# Side-chain requirements at the surface of a bacterial methyltransferase domain

A surface that mixes aromatic and aliphatic side chains with charged ones poses a double problem: a binder must cover the nonpolar area while accommodating polar groups that would otherwise be solvated by water. The site examined here, on a bacterial methyltransferase domain-containing protein, was of this kind, and the binder was a helical miniprotein of 71 residues. All structures, and all gains, losses and null effects described below, were estimated by computation rather than measured.

Target sequence: MTTRYEAAYRTPGYYWGKLPSKTCFKVLELMPPGRPLRLLDIGCGEGRNAVFFAWNGYHVSAFDLSKTGVDKTRALAGEAGVEIDVFQADLVGYRLDEPYDILYASGVLQYIPPELREEVLGNYQAFTAPNGLNVLNVFVHKPFIPRAPDGEDTAHAWVSGELFTHYRDWKLELCSEEIMDCTSGGVPHQHAIDRMIARKVA

Starting binder sequence: HMTKKDFKAQARKYYDRFVANASEVLDKIERDLDILTEEQLAVLLQTIKTYEFFFNLEIKILKKEYKESNQ

The two are predicted to dock like this:
């Protein structure tokens, strides 16, 4: 099923029109790549975060559901002069089978059906190297925030705090909730977002 | 069809964003100068270099789009 983001990726230029997330800079602070640390960008979109990490010396793999997003990520990596192992996959069905030092997922975990959340996050946790990071955020429901005007049938809001409970045995380097302004779909709106950086201690 | 005026306007937006972001990092360095370690300072300086890298990348892509739009 083509998402609204897939349609936006097909327009000329880059859809999100934005610098890498400020969370990417926090990762650089918390786990600088003294060696080429392996990073997986889960739902990479047009590749700005993946290029950030690759340019800063991480060994980056990246995937997205959208073929157009994958193609734009490859093109951006080429323009940036960096290497990224980019492939097409659906994060709902994709399961890691090799370890990474850092797992990064921004703005994509709402597509995981609630009944699969423990299985998916359990897989991420199992395939994170010792002292590695899971860098995740999720949109959460708030009664005072209207539904986004371009809401997708396959998007599932999380319960506030729910993401953090999956990482109760990890060191939470960052654990916050905020309200973010967004213009996806062309209409200004807001999201409530839980953001996490969790470290696997041992 | 992108005009030269369109290119300049968009390039100005990218430049202004780079300046704002770099200034924010410099403000943080100034605030924390007495307590920053060498490693922490190096990360902040790398942050500025990263903003510059993305600005240059944005200009490179914009120039390519301008040329393709006028072919």
């Amino acid at each position: 099923m083509t998402t609204r983001y897939e349609a936006a990726y097909r327009t000329p230029g880059y859809y999100w029109g934005k610098l890498p997330s400020k969370t990417c800079f926090k990762v650089l602070e918390l786990m600088p790549p003294g060696r080429p640390l392996r990073l997986l960008d889960i739902g990479c979109g047009e590749g700005r975060n993946a290029v950030f990490f690759a340019w800063n010396g991480y060994h980056v793999s990246a995937f997205d559901l959208s073929k157009t997003g994958v193609d734009k990520t490859r093109a951006l990596a080429g323009e940036a002069g960096v290497e990224i192992d980019v492939f097409q996959a659906d994060l709902v069905g994709y399961r890691l089978d090799e370890p990474y030092d850092i797992l990064y997922a921004s703005g994509v975990l709402q597509y995981i059906p609630p009944e699969l959340r423990e299985e998916v996050l359990g897989n991420y946790q199992a395939f994170t190297a010792p002292n590695g990071l899971n860098v995740l955020n999720v949109f959460v429901h708030k009664p005072f925030i209207p539904r986004a005007p371009d809401g997708e049938d396959t998007a599932h809001a999380w319960v506030s705090g729910e993401l953090f409970t999956h990482y109760r045995d990890w060191k939470l380097e960052l654990c916050s909730e905020e309200i973010m302004d967004c213009t996806s779909g062309g209409v200004p709106h807001q999201h409530a977002i839980d953001r996490m950086i969790a470290r696997k201690v041992a | 069809h992108m005009t030269k005026k369109d290119f300049k306007a968009q390039a100005r937006k990218y430049y202004d964003r780079f300046v704002a972001n770099a200034s924010e990092v410099l403000d943080k360095i100034e605030r924390d100068l007495d307590i920053l370690t060498e490693e922490q300072l190096a990360v902040l300086l790398q942050t500025i270099k990263t903003y510059e890298f993305f600005f240059n990348l944005e200009i490179k892509i914009l120039k390519k789009e301008y040329k393709e739009s006028n072919q």

The binder's second helix lay across target helices bearing Phe25, Val51, Phe52 and Trp55, while its first helix approached target Lys22 and the loop from Trp16 to Pro20. Each step mutated the incumbent, the best design up to that point, and was judged against it.

## The central face of the second helix

F54G was disfavored by the calculation. Binder Phe54 had rested against target Pro20, Val51 and Phe52, whereas glycine only grazed Leu19. Several other contacts also disappeared, although binder Ile61 reached target Lys18. Removing the ring probably left a nonpolar hollow unfilled, and glycine also tends to destabilize helices.

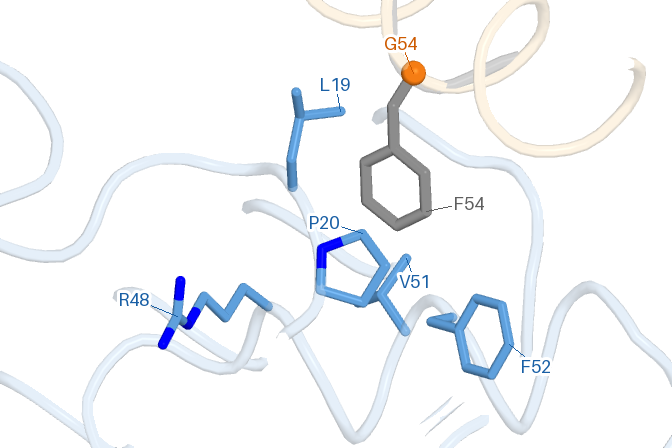
F54G beside target Leu19, Pro20, Arg48, Val51 and Phe52, with the old side chain in gray, the new in orange and target residues in blue. In every panel, a dashed line is a polar contact in that particular model; the text goes by what most predictions agree on, which may be fewer bonds.

With Y51A, predicted binding was much weaker. Binder Tyr51 had spanned target Leu19 and Phe25, and alanine kept only the Leu19 contact. A methyl group was presumably too short to replace the packing of one aromatic ring against another.

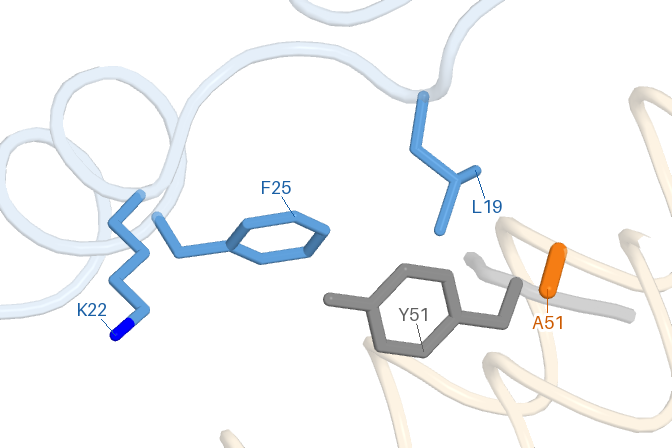
Y51A with target Leu19, Lys22 and Phe25.

E58Q came out ahead in the prediction and became the incumbent. Binder Glu58 had formed a salt bridge with target Arg48, while glutamine only brushed Trp16, Gly17 and Leu19. Elsewhere, binder Asn21 gained a hydrogen bond to target Lys22, binder Arg17 lost one to the backbone of target Gly17, and binder Tyr51 left target Leu19. These exchanges did not clearly explain the gain, though a neutral amide may have been cheaper to desolvate than a carboxylate.

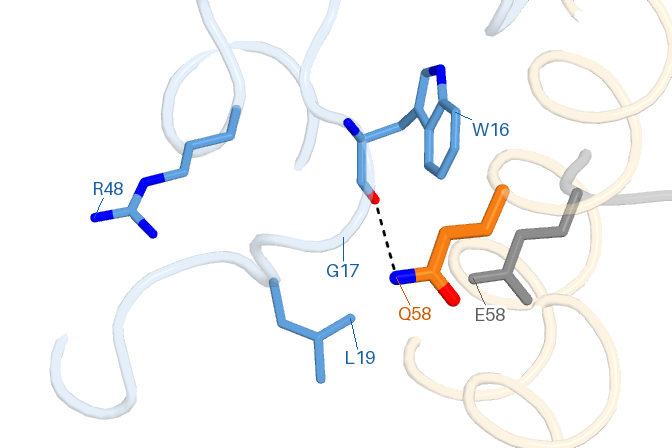
E58Q with target Trp16, Gly17, Leu19 and Arg48.

## The flank at target Trp55 and the binder's amino terminus

K49R left predicted binding essentially unchanged and was not retained. At this second-helix position, lysine and arginine, both long and cationic, made only glancing contact with target Trp55. New packing elsewhere, on target Pro12 and Trp16, brought no net benefit.

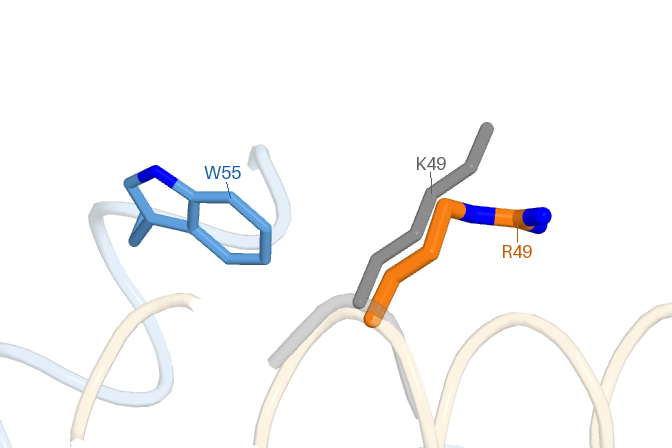
K49R next to target Trp55.

The calculation was likewise indifferent to H1K, so the incumbent stood. Neither residue at the binder's amino terminus held a steady contact with the target, and the loss of the salt bridge between binder Glu24 and target Lys22 carried no evident cost.

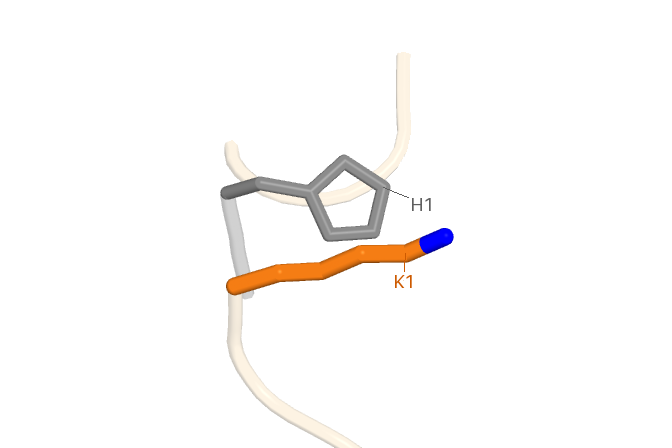
H1K, with no target residue near enough to be drawn.

K49I came out behind in the prediction. Isoleucine packed against target Trp55, which lysine had hardly reached, but binder Asn21 lost its hydrogen bond to target Lys22. Since arginine had been tolerated, the position may have suited a flexible, charged side chain better than a branched hydrophobic one.

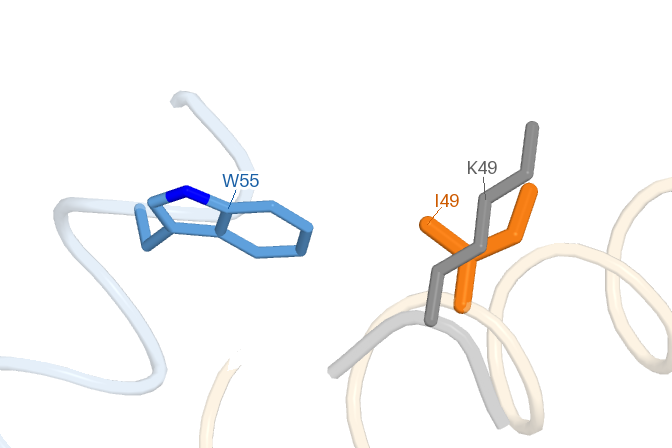
K49I next to target Trp55.

## The second helix and the target's Trp16–Pro20 loop

The combination Y51F+F54H+E65F was strongly disfavored by the calculation. In the incumbent, binder Tyr51 had hydrogen-bonded to target Lys22 and lain against Phe25, binder Phe54 had covered target Pro20, Val51 and Phe52, and binder Glu65 had touched target Trp16. The mutant could not be placed reliably on the target, so its contacts were unknown. The lost hydroxyl, the polar imidazole in a nonpolar site and the added phenyl ring were all possible causes.

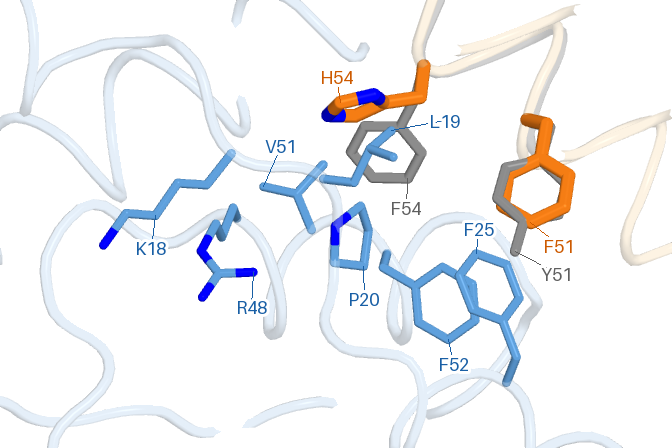
Y51F and F54H among target Leu19, Pro20, Phe25, Val51 and Phe52.

Predicted binding was stronger with R17E, which was carried forward. Both arginine and glutamate at this first-helix position lay against target Leu19, and binder Tyr51 now regained its own contact with that leucine. The charge reversal may also have suited the nearby target Lys18 and Lys22, although no new salt bridge appeared.

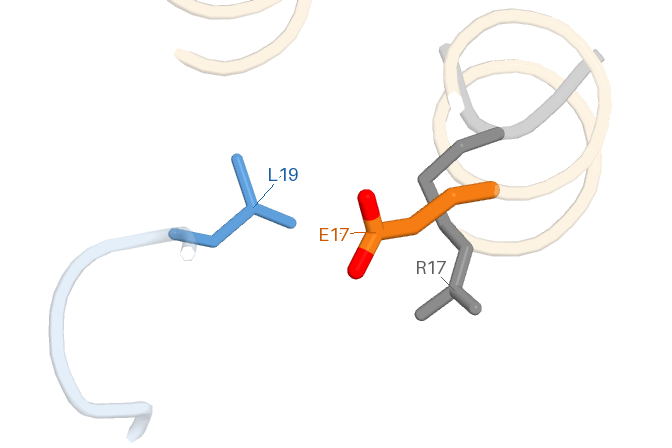
R17E against target Leu19.

## The two rims, at target Glu29 and Glu79

L44K+T47H+K49R was favored by the calculation and became the new incumbent. Binder Leu44 had lacked a steady partner, whereas Lys44 formed a salt bridge with target Glu29. Binder His47 preserved the threonine's packing on target Phe25, and added a hydrogen bond to its backbone and a contact with Glu29. Binder Arg49 still only skimmed target Trp55. Because K49R alone had been neutral, the polar contacts at positions 44 and 47 were the likelier source of the gain, but their shares could not be separated.

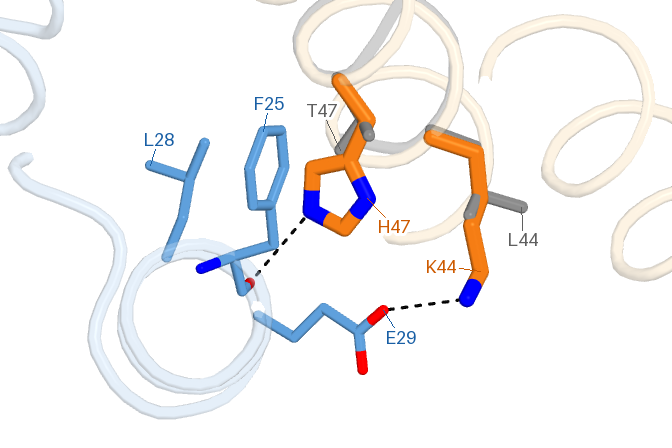
L44K and T47H with target Phe25, Leu28 and Glu29.

At the opposite rim, L57I weakened predicted binding. Binder Leu57 had contacted target Leu76, Glu79 and Ala80, and isoleucine kept only the latter two. The isomers are similarly hydrophobic, so shape was the probable cause, with branching nearer the backbone leaving Leu76 out of reach.

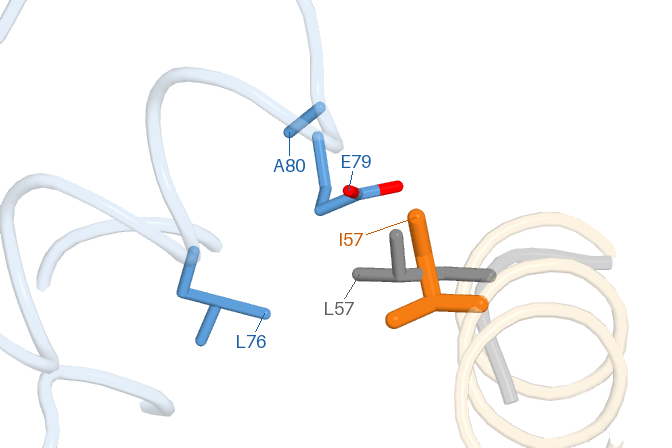
L57I with target Leu76, Glu79 and Ala80.

E17T+K44L+N70Q fell behind the incumbent in the prediction. Binder Thr17 scarcely met target Leu19, on which glutamate had packed, and binder Leu44 gave up the salt bridge to target Glu29 for a marginal contact. Position 70, near the binder's carboxyl terminus, had no steady partner in either form. Either lost interaction, or both, could have accounted for the result.

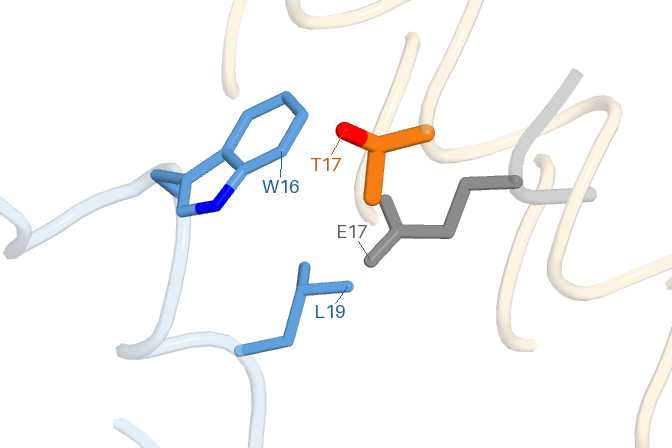
E17T near target Trp16 and Leu19.

## The first helix and the near end of the second

S23K made no appreciable difference to the prediction and was not kept. Neither serine nor lysine at this first-helix position engaged the target consistently, so the added charge was probably left in solvent.

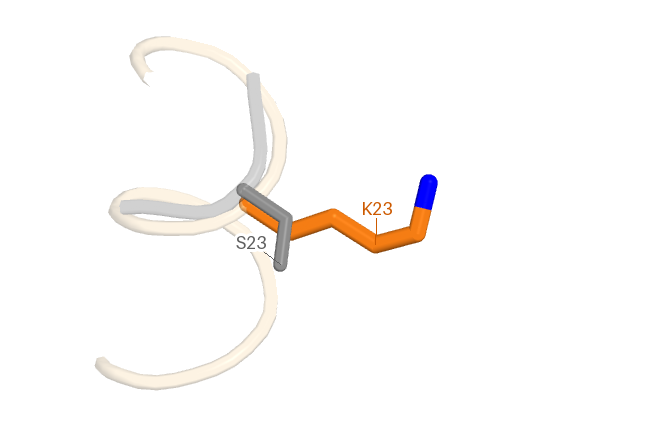
S23K, with no target residue close enough to be shown.

The calculation disfavored V43A. Binder Val43, early in the second helix, had packed against target Leu28 and Glu29, and alanine held neither. Binder His47 also switched its hydrogen bond from the backbone of target Phe25 to Glu29, suggesting that the valine's bulk helped to seat this end of the helix.

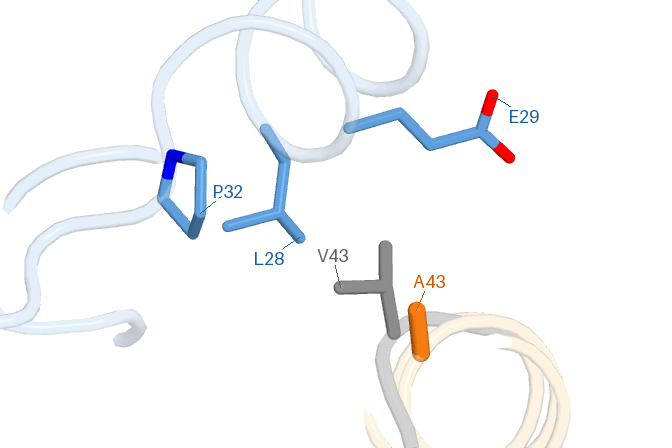
V43A with target Leu28, Glu29 and Pro32.

N21D came out far behind in the prediction. The hydrogen bond from binder Asn21 to target Lys22 became a salt bridge, while binder Glu17 lost its packing on target Leu19. These changes hardly explained so large a penalty. One possibility was that a further carboxylate between binder Glu17 and Glu24 crowded negative charge along the first helix.

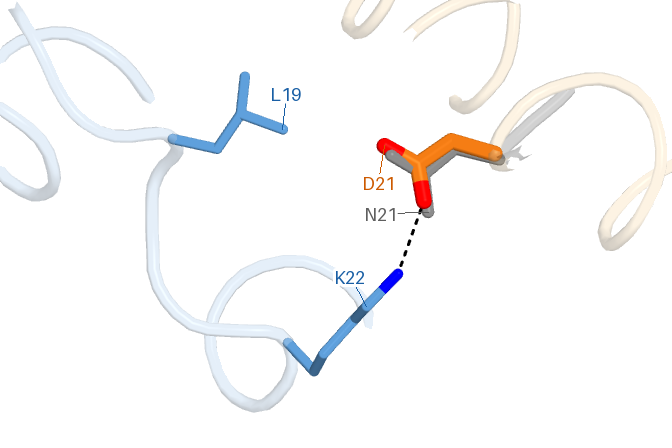
N21D with target Leu19 and Lys22.

For A22V, predicted binding was about the same, and the incumbent was kept. Although adjacent to binder Asn21, this position made no lasting target contact as alanine or valine, so the extra methyl groups apparently had no target surface to cover.

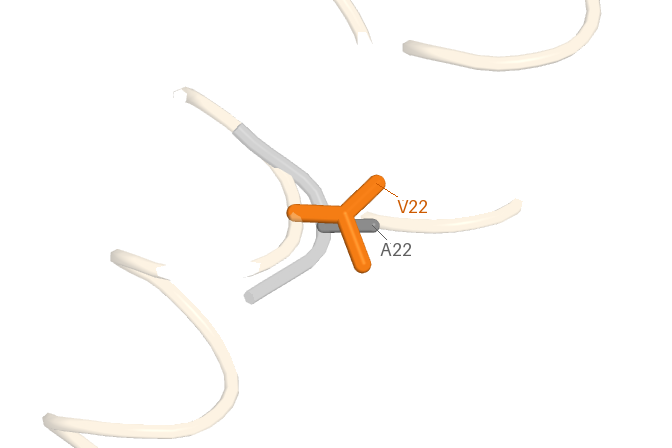
A22V, with no target residue within drawing range.

## The hollow at target Phe52 and the binder's outer surface

F54Y made predicted binding much weaker. Binder Phe54 had packed against target Leu19, Pro20, Val51 and Phe52. Tyrosine lost Val51 while forming hydrogen bonds to the backbone of target Arg48 and Phe52. Those bonds may not have repaid the cost of burying a hydroxyl and displacing the ring. Together with the glycine result, this suggested a site closely matched to phenylalanine.

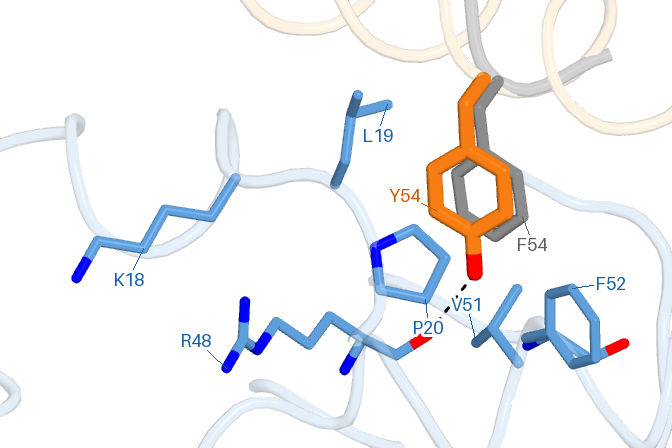
F54Y among target Leu19, Pro20, Arg48, Val51 and Phe52.

A9K was neutral in the calculation and was not adopted. This first-helix position had no stable contact with the target before or after, consistent with a lysine that remained solvated.

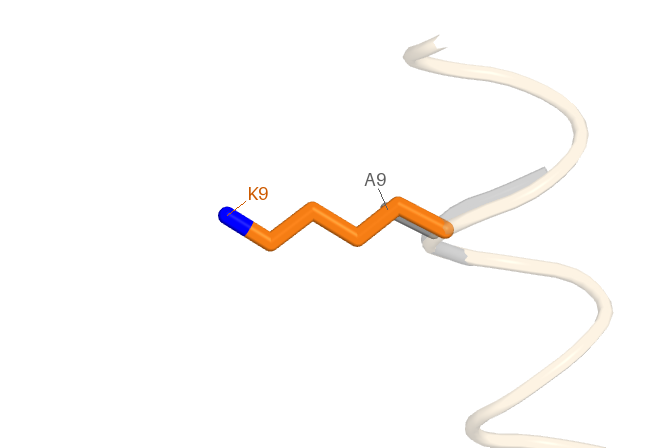
A9K, with no target residue nearby to be drawn.

## The assembled interface

The best design carried R17E+L44K+T47H+K49R+E58Q. It came out far ahead of the starting binder in the prediction, and its interface was modelled with confidence.

Final binder sequence: HMTKKDFKAQARKYYDEFVANASEVLDKIERDLDILTEEQLAVKLQHIRTYEFFFNLQIKILKKEYKESNQ

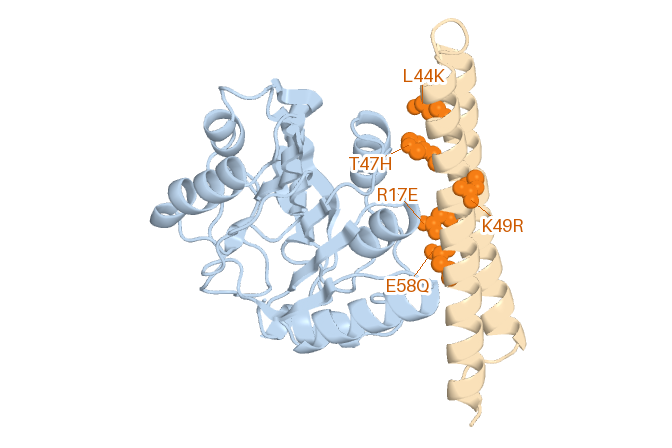
The whole final complex, with the target in pale blue, the binder in pale orange and the side chains that differ from the start as orange spheres.

The predictions favored a nonpolar core on the binder's second helix: phenylalanine at 54 against target Leu19, Pro20, Val51 and Phe52, tyrosine at 51 across Leu19 and Phe25, leucine at 57 reaching Leu76, and valine at 43 beside Leu28. Binder Thr50 and Phe53 extended this core over target Trp55, and binder Lys60 and Lys64 paired with target Glu79, but these four were never varied.

Around the core, the calculation preferred neutral amides at binder positions 21 and 58, which in the final model hydrogen-bonded to target Lys22 and the Gly17 backbone, respectively. It also favored glutamate over arginine at binder position 17 and, as part of a joint change, lysine at 44 and histidine at 47 facing target Glu29. Binder positions 1, 9, 22 and 23 tolerated the substitutions tried.

The changes to avoid, on these predictions, were truncation at binder positions 43, 51 or 54, a hydroxyl on the ring at 54, isoleucine at 49 or 57, and carboxylates at 21 or 58, even where they could form a salt bridge.